# Minibinder variants against a peptidase S26 domain

A leucine ends the target chain shown here, and the starting binder meets it with a strand and both helices. The target is a peptidase S26 domain-containing protein from Alphaproteobacteria, and the binder is a 74-residue miniprotein.

Target sequence: MARGSLIFFEPPGSPLLDKHFGEGPHLFGKRVLGLPGDVVSHEGAQVRVNGRVVGTRLEQTRLGLRLSPGPEGLIPRGCYYVGSDHPRGFDSRYAEVGFACSGQILGSGRAIL

Starting binder: MGEISIFVAEVLGKDYVFAVYEGKIYELPFSIAEEYARTGLAEEIKKKAIEYVEKTKKLLVVDGRVIFFDADSL

Predicted structure:
């Protein structure tokens, strides 16, 4: 799995998913921004992978549901930090998604154009 | 006319061609990817993809599920 790949995965179940994305089961496509062995850190609301900012956390959704900071530290073997630069994206910046790990991953892809 | 990105993917052992266009992921026929591979005519292929998506408006379904991508948000 290369940095920048598109990854298709099943996020953990939660009421937040149902409320924002409809009834499950859900399948997300997100970009790989952190690889196994990279280091995730949170500085205030900023999330960094190996020191590079990859997103900014919101405290709550548009519907007022609270969001929790995602995991920090070394990304485990078989796990990835997934996300985008979208300011309201739901991804590895939050604990509700966490890292996308091998058991959740259904496939991957790449842009051709 | 909006900006389009064209992807190829393998998910659960099946191959897909799709577009990210105006915040959604739409199904594309394999022939669009095949034609791009043969011709290299990026702008022509993007135009064809946009026309196809606007005509069909068929969201990509994988394993019976619509895919949430970069444009889907909290």
């Amino acid at each position: 799995m290369a940095r920048g790949s598109l990854i298709f995965f099943e996020p953990p179940g939660s009421p937040l998913l149902d409320k924002h994305f409809g009834e499950g089961p859900h399948l997300f496509g997100k970009r790989v921004l952190g690889l196994p062995g990279d280091v995730v850190s949170h500085e205030g609301a900023q999330v960094r992978v190996n020191g590079r900012v990859v997103g900014t956390r919101l405290e709550q959704t548009r519907l007022g549901l609270r969001l929790s900071p995602g995991p920090e530290g070394l990304i485990p073997r078989g796990c990835y930090y997934v996300g985008s630069d979208h300011p309201r994206g739901f991804d590895s910046r939050y604990a509700e998604v966490g890292f996308a790990c091998s058991g959740q991953i259904l496939g991957s892809g790449r842009a051709i154009l | 006319m909006g900006e389009i990105s064209i992807f190829v993917a393998e998910v659960l052992g099946k191959d897909y061609v799709f577009a990210v266009y105006e915040g959604k992921i739409y199904e594309l026929p394999f022939s669009i990817a095949e034609e791009y591979a043969r011709t290299g005519l990026a702008e022509e292929i993007k135009k064809k993809a946009i026309e196809y998506v606007e005509k069909t408006k068929k969201l990509l379904v994988v394993d019976g599920r619509v895919i949430f991508f970069d444009a889907d948000s909290l």

The binder's first strand pairs with the target strand running from Leu106 to Leu113. Its C-terminal loop follows target Leu27 to Gly29 and ends against target Phe90 and Tyr94. All structures and binding outcomes here are computed, with nothing measured at the bench. Each mutant is built on and compared with the reference, the best design so far.

## 1. p.Phe69Ile

As far as predicted binding goes, p.Phe69Ile is neutral. Isoleucine in this loop position still touches target Gly29 but no longer reaches target Leu6, a contact that appears dispensable. The starting binder remains the reference.

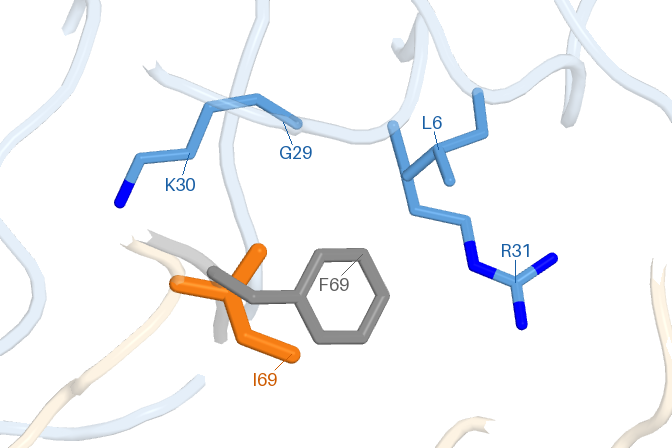
The p.Phe69Ile change near target Leu6 and Gly29, with the old side chain gray, the new one orange and target residues blue. In every panel, a dashed line is a polar contact in that particular model; the description keeps to bonds found in a majority of the models.

## 2. p.Phe7Val/p.Asp70His

The binder with p.Phe7Val/p.Asp70His is computed to be comparable to the reference, which stays. In the first strand, Val7 keeps target Leu6 but trades Arg110 and Ala111 for Gly109. In the loop, His70 rests on target Ser84 and His86, which the aspartate only grazes.

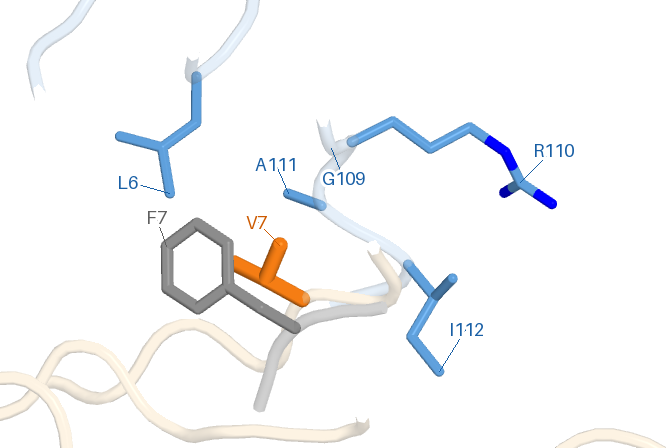
The p.Phe7Val change beside target Leu6 and Gly109 to Ile112.

## 3. p.Ile6Phe/p.Ser73Trp

In our screen, p.Ile6Phe/p.Ser73Trp is predicted to weaken binding, and it is dropped. Phe6 preserves the strand contacts with target Ile112 and Leu113. Loop residue 73 leaves target Arg88 for His20 and Phe21, while binder Asp72 gains a salt bridge to target Arg62. Added bulk may be the problem, but the contacts show no clear cause.

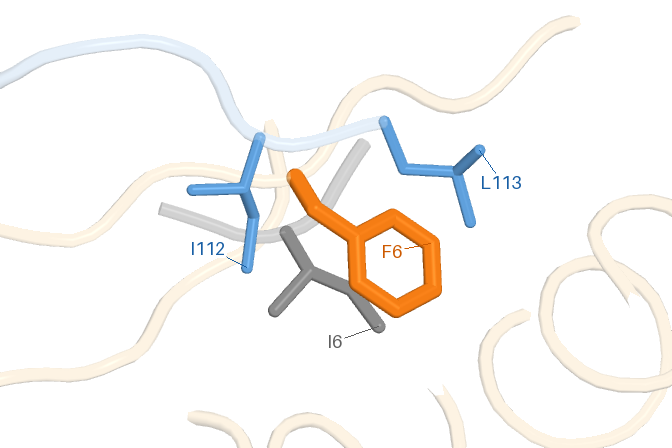
The p.Ile6Phe change against target Ile112 and Leu113.

## 4. p.Phe7Arg/p.Leu74Lys

Within the binder, p.Phe7Arg/p.Leu74Lys decreases modelled affinity and is not kept. Arg7 puts a positive charge near target Arg31. The terminal Leu74 nestles among target Thr61, Leu67, Phe90 and Tyr94, with backbone hydrogen bonds to Arg62 and Arg88, whereas lysine finds no stable contact.

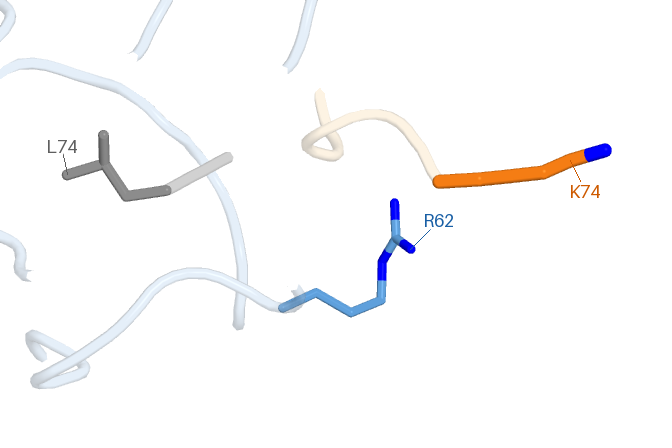
The p.Leu74Lys change near target Arg62, with the old binder overlaid on the new pose.

## 5. p.Phe7Arg

Introducing p.Phe7Arg alone is expected to leave binding intact, so the reference stands. Arginine lies against target Leu6, Arg110 and Ala111, as phenylalanine does. This points to p.Leu74Lys as the main liability in mutant 4, probably because a charged side chain suits that largely hydrophobic patch poorly.

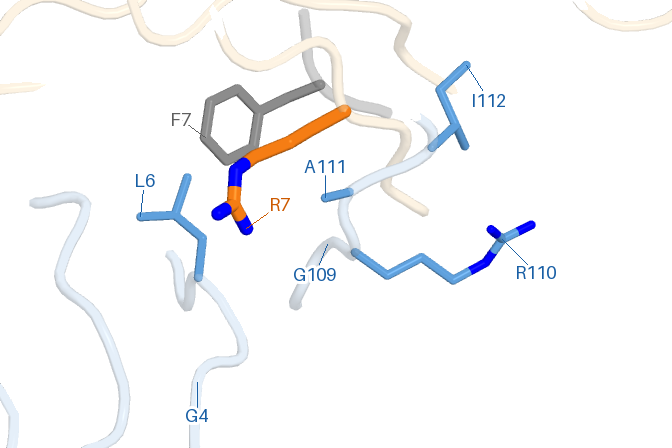
The p.Phe7Arg change with target Leu6, Arg110 and Ala111.

## 6. p.Ile6Leu/p.Glu10Gln

With p.Ile6Leu/p.Glu10Gln, the binder is predicted to bind about as well as before, and neither change is retained. Leu6 keeps the backbone hydrogen bonds to target Ile112 and Leu113, and Gln10 the pairing with target Ser108. Such main-chain pairing plausibly tolerates side chains of similar size.

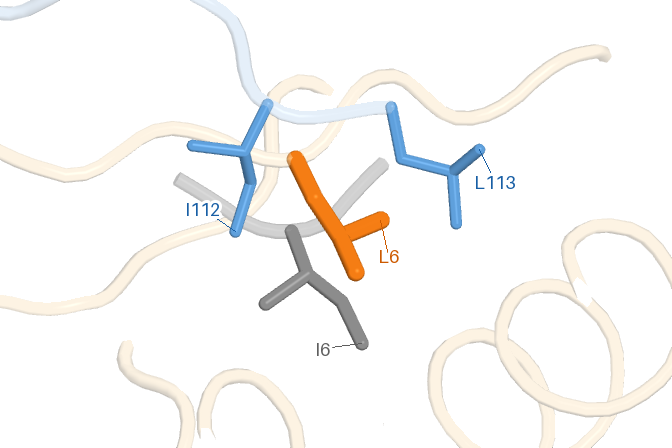
The p.Ile6Leu change beside target Ile112 and Leu113.

## 7. p.Ser5Glu

For computed binding, p.Ser5Glu is beneficial, and this mutant becomes the reference. Ser5, early in the first strand, only brushes target Leu113. The longer, negatively charged glutamate forms a salt bridge with target Arg31, the likely source of the gain.

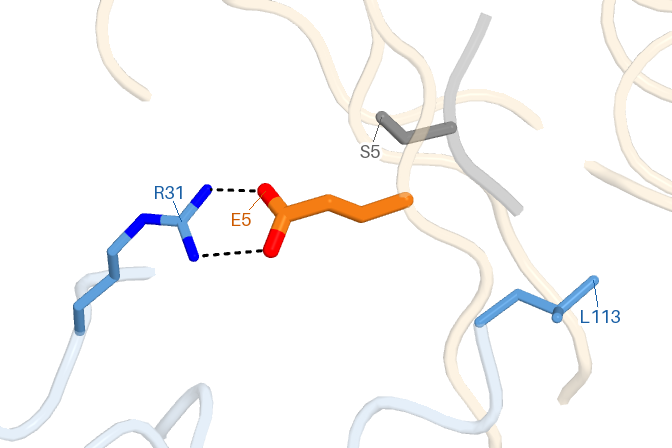
The p.Ser5Glu change with target Arg31 and Leu113.

## 8. p.Val8Ile

The binder carrying p.Val8Ile is a predicted match for the Glu5 reference and does not replace it. Ile8 keeps the strand's backbone pairing with target Arg110 and its contact with Ile112. The larger side chain also leans on Arg110, to no evident advantage.

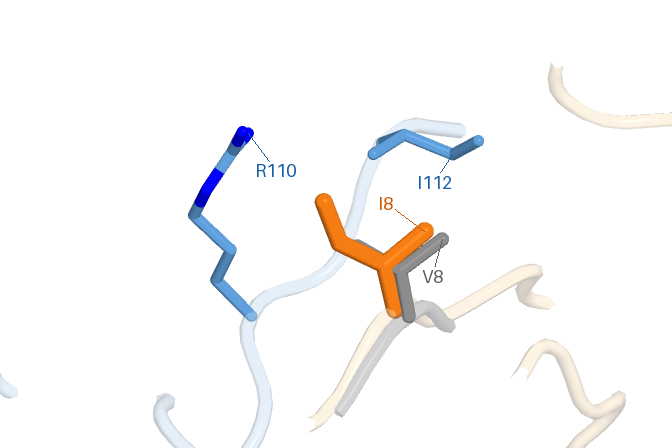
The p.Val8Ile change next to target Arg110 and Ile112.

## 9. p.Leu12Asp

Our screen predicts that p.Leu12Asp leaves binding unchanged, and the reference holds. Leu12, just past the first strand, touches target Leu106 and bonds to its backbone. Aspartate does neither, and binder Glu10 also loses its pairing with target Ser108. This end of the strand pair may contribute little.

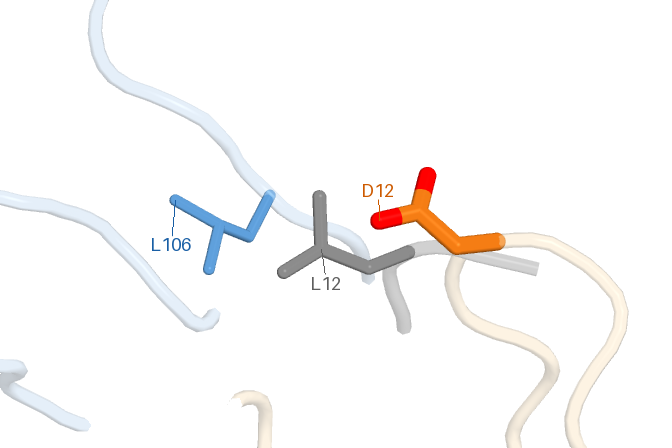
The p.Leu12Asp change near target Leu106.

## 10. p.Phe7Gln

The p.Phe7Gln change does not appreciably alter modelled affinity and is set aside. Glutamine covers the same target residues as the ring (Leu6 and Gly109 to Ala111) and adds a hydrogen bond to the Arg110 backbone. Pairing with target Leu106 and Ser108 is lost farther along.

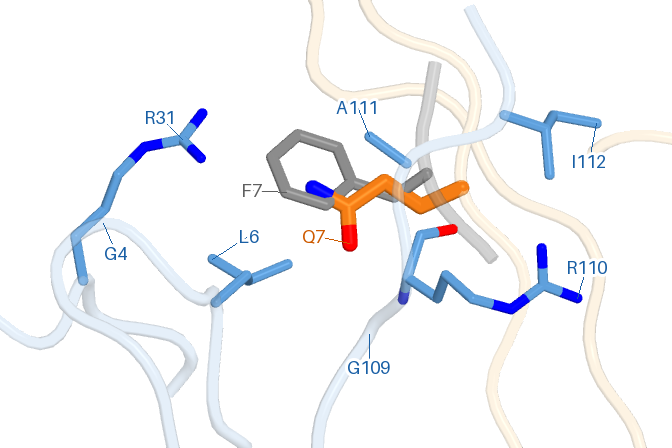
The p.Phe7Gln change among target Leu6, Gly109, Arg110 and Ala111.

## 11. p.Phe7Tyr

Introducing p.Phe7Tyr is expected to preserve binding, leaving the reference in place. Tyrosine still rests on target Leu6, Arg110 and Ala111, while binder Asp70 exchanges a hydrogen bond with target His86 for a salt bridge with Arg31. Position 7 seems to accept widely differing chemistry.

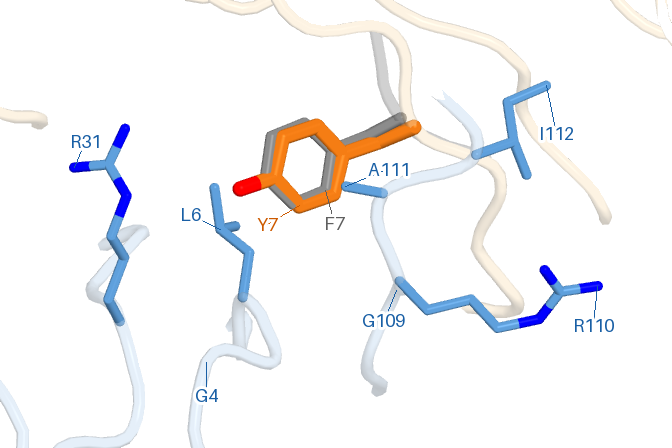
The p.Phe7Tyr change with target Leu6, Arg31, Arg110 and Ala111.

## 12. p.Lys46Arg

As for p.Lys46Arg, predicted binding ends up about the same, and lysine stays. Both side chains reach target Leu113 from the binder's second helix, presumably through their similar aliphatic stems.

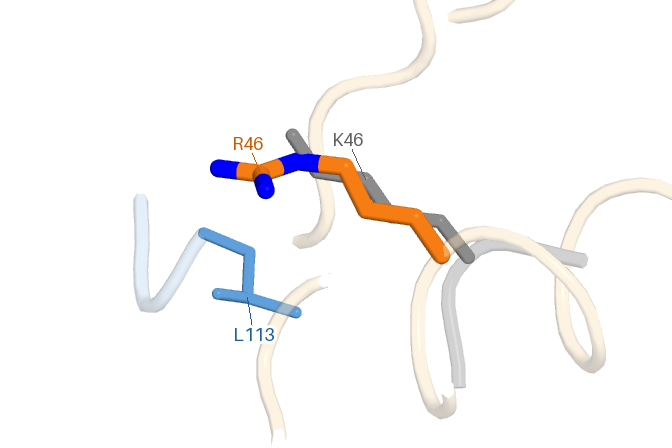
The p.Lys46Arg change beside target Leu113.

## 13. p.Val11Tyr/p.Phe69Asp

Where predicted binding is concerned, p.Val11Tyr/p.Phe69Asp is detrimental and is discarded. At the end of the first strand, Tyr11 loses valine's contact with target Phe8. In the loop, Asp69 gives up target Leu6 and hardly reaches Gly29. Neighbouring binder residues also let go of target Leu106 and Phe28. Poorer hydrophobic coverage is a plausible cause, though neither change is tested alone.

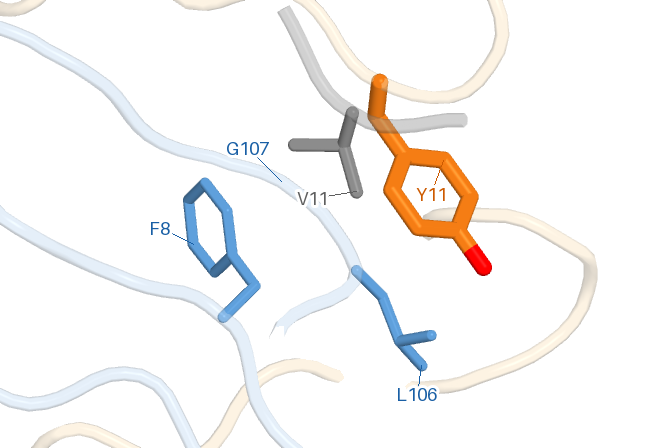
The p.Val11Tyr change near target Phe8, Leu106 and Gly107.

## 14. p.Ile6Trp/p.Val62Tyr

The binder with p.Ile6Trp/p.Val62Tyr is computed to be a far weaker hit than the reference and goes no further. Trp6 still touches target Ile112 and Leu113 but loses backbone pairing with the latter. In the loop, Tyr62 keeps target Leu27 and adds Leu106, while binder Arg65 and Phe68 come off target Leu27 and His26, respectively. Either large ring could be crowding the interface.

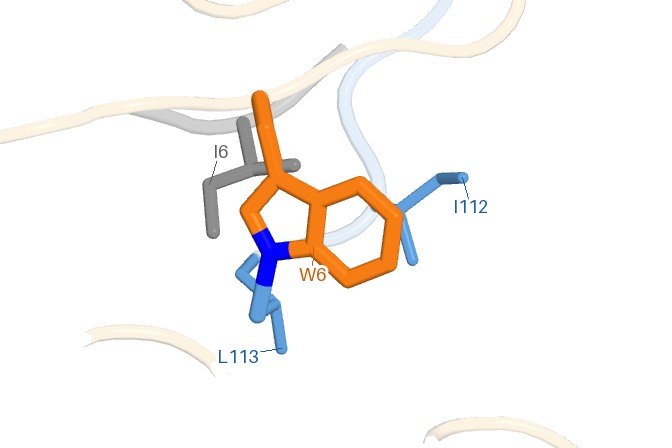
The p.Ile6Trp change against target Ile112 and Leu113.

## 15. p.Glu5Gln/p.Phe18Tyr

In our screen, p.Glu5Gln/p.Phe18Tyr is predicted to weaken binding greatly, so the reference stays. Gln5 reduces the salt bridge with target Arg31 to a hydrogen bond. Tyr18, in the second strand, remains on target Leu6 and Phe8 but brings a hydroxyl to that nonpolar surface. The lost charge, the added polarity or both may be responsible.

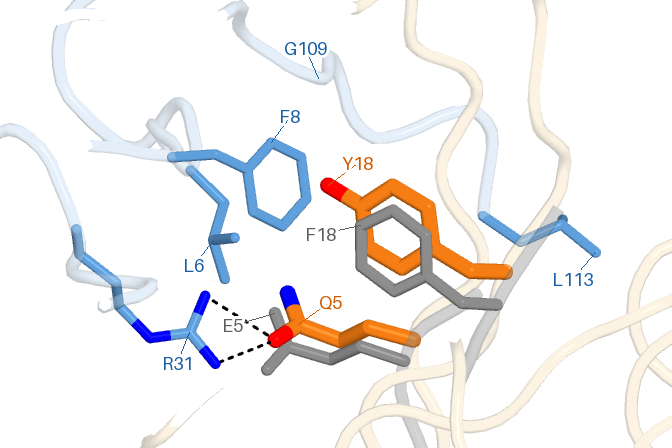
The p.Glu5Gln/p.Phe18Tyr changes with target Leu6, Phe8 and Arg31.

## 16. p.Ile67Pro/p.Phe68Asn

Within the binder, p.Ile67Pro/p.Phe68Asn increases predicted affinity, making this the new reference. Pro67 holds target Phe8 and Leu27 but releases Phe28. Asn68 gives up target Phe21 and His26, yet keeps Phe28 and the backbone bonds to Leu27 and Gly29. New hydrogen bonds join binder Arg65 to the target His26 backbone, and the binder Phe69 backbone to target Lys30. The pair may settle the loop into a better shape for bonding, but their separate contributions are unknown.

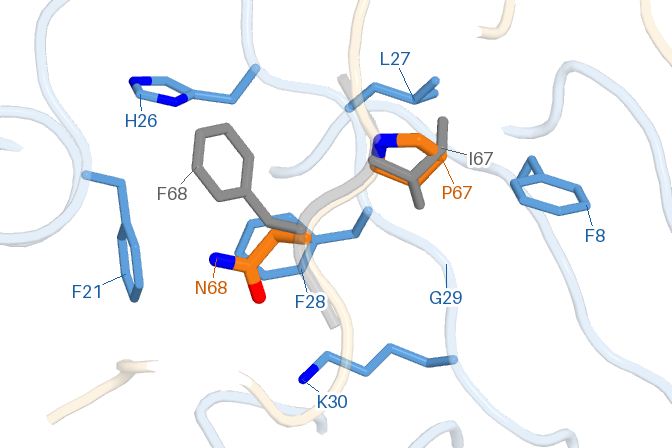
The p.Ile67Pro/p.Phe68Asn changes along target Phe8, Phe21 and His26 to Lys30.

## 17. p.Asn68Phe/p.Leu74Gln

Introducing p.Asn68Phe/p.Leu74Gln is expected to lower binding, and the mutant is dropped. Phe68 regains target Phe21, but binder Arg65 loses its bond to target His26. Gln74 abandons the patch around target Phe90 and Tyr94 and only skims His20 and Arg62. This echoes lysine at the same position, although the reversal at 68 may also contribute.

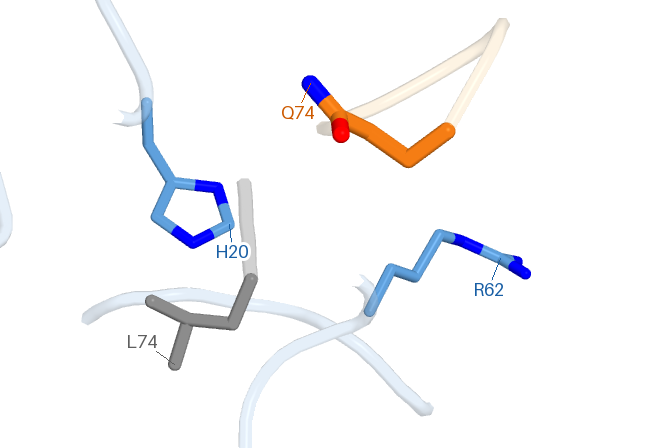
The p.Leu74Gln change near target His20 and Arg62, with the old binder overlaid on the new pose.

## The best design and what the target wants

The best design is mutant 16, carrying p.Ser5Glu/p.Ile67Pro/p.Phe68Asn. It is predicted to bind far better than the start, with a confidently modelled interface.

Final binder: MGEIEIFVAEVLGKDYVFAVYEGKIYELPFSIAEEYARTGLAEEIKKKAIEYVEKTKKLLVVDGRVPNFDADSL

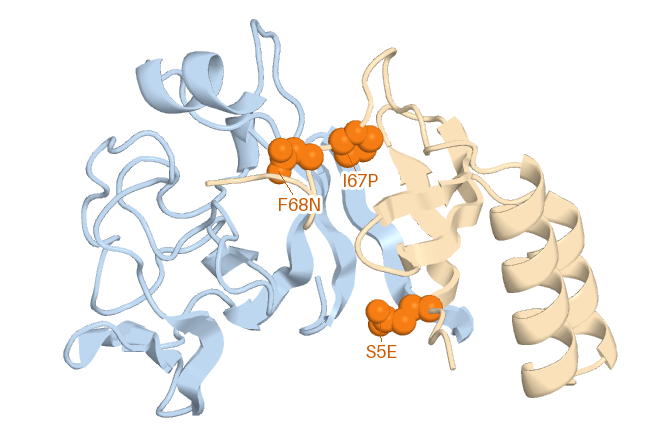
The final complex, with the target pale blue, the binder pale orange and side chains that differ from the start as orange spheres.

The predictions favor a first strand paired with target Arg110 to Leu113, with a negative charge at binder position 5 facing target Arg31. They favor modest aliphatic side chains at binder positions 6, 11 and 62, and nonpolar ones at 18 and 69, around target Leu6 and Phe8. In the loop, they favor Pro67 together with Asn68 along target Leu27 to Gly29, and a terminal leucine against target Phe90 and Tyr94.

Binder position 7 is permissive, 12 accepts aspartate, and 8, 10 and 46 tolerate conservative changes. The cautions rest on paired changes and are less certain: avoid large aromatics at binder positions 6, 11, 62 and 73, added polarity at 18, 69 and 74, and loss of the charge at 5.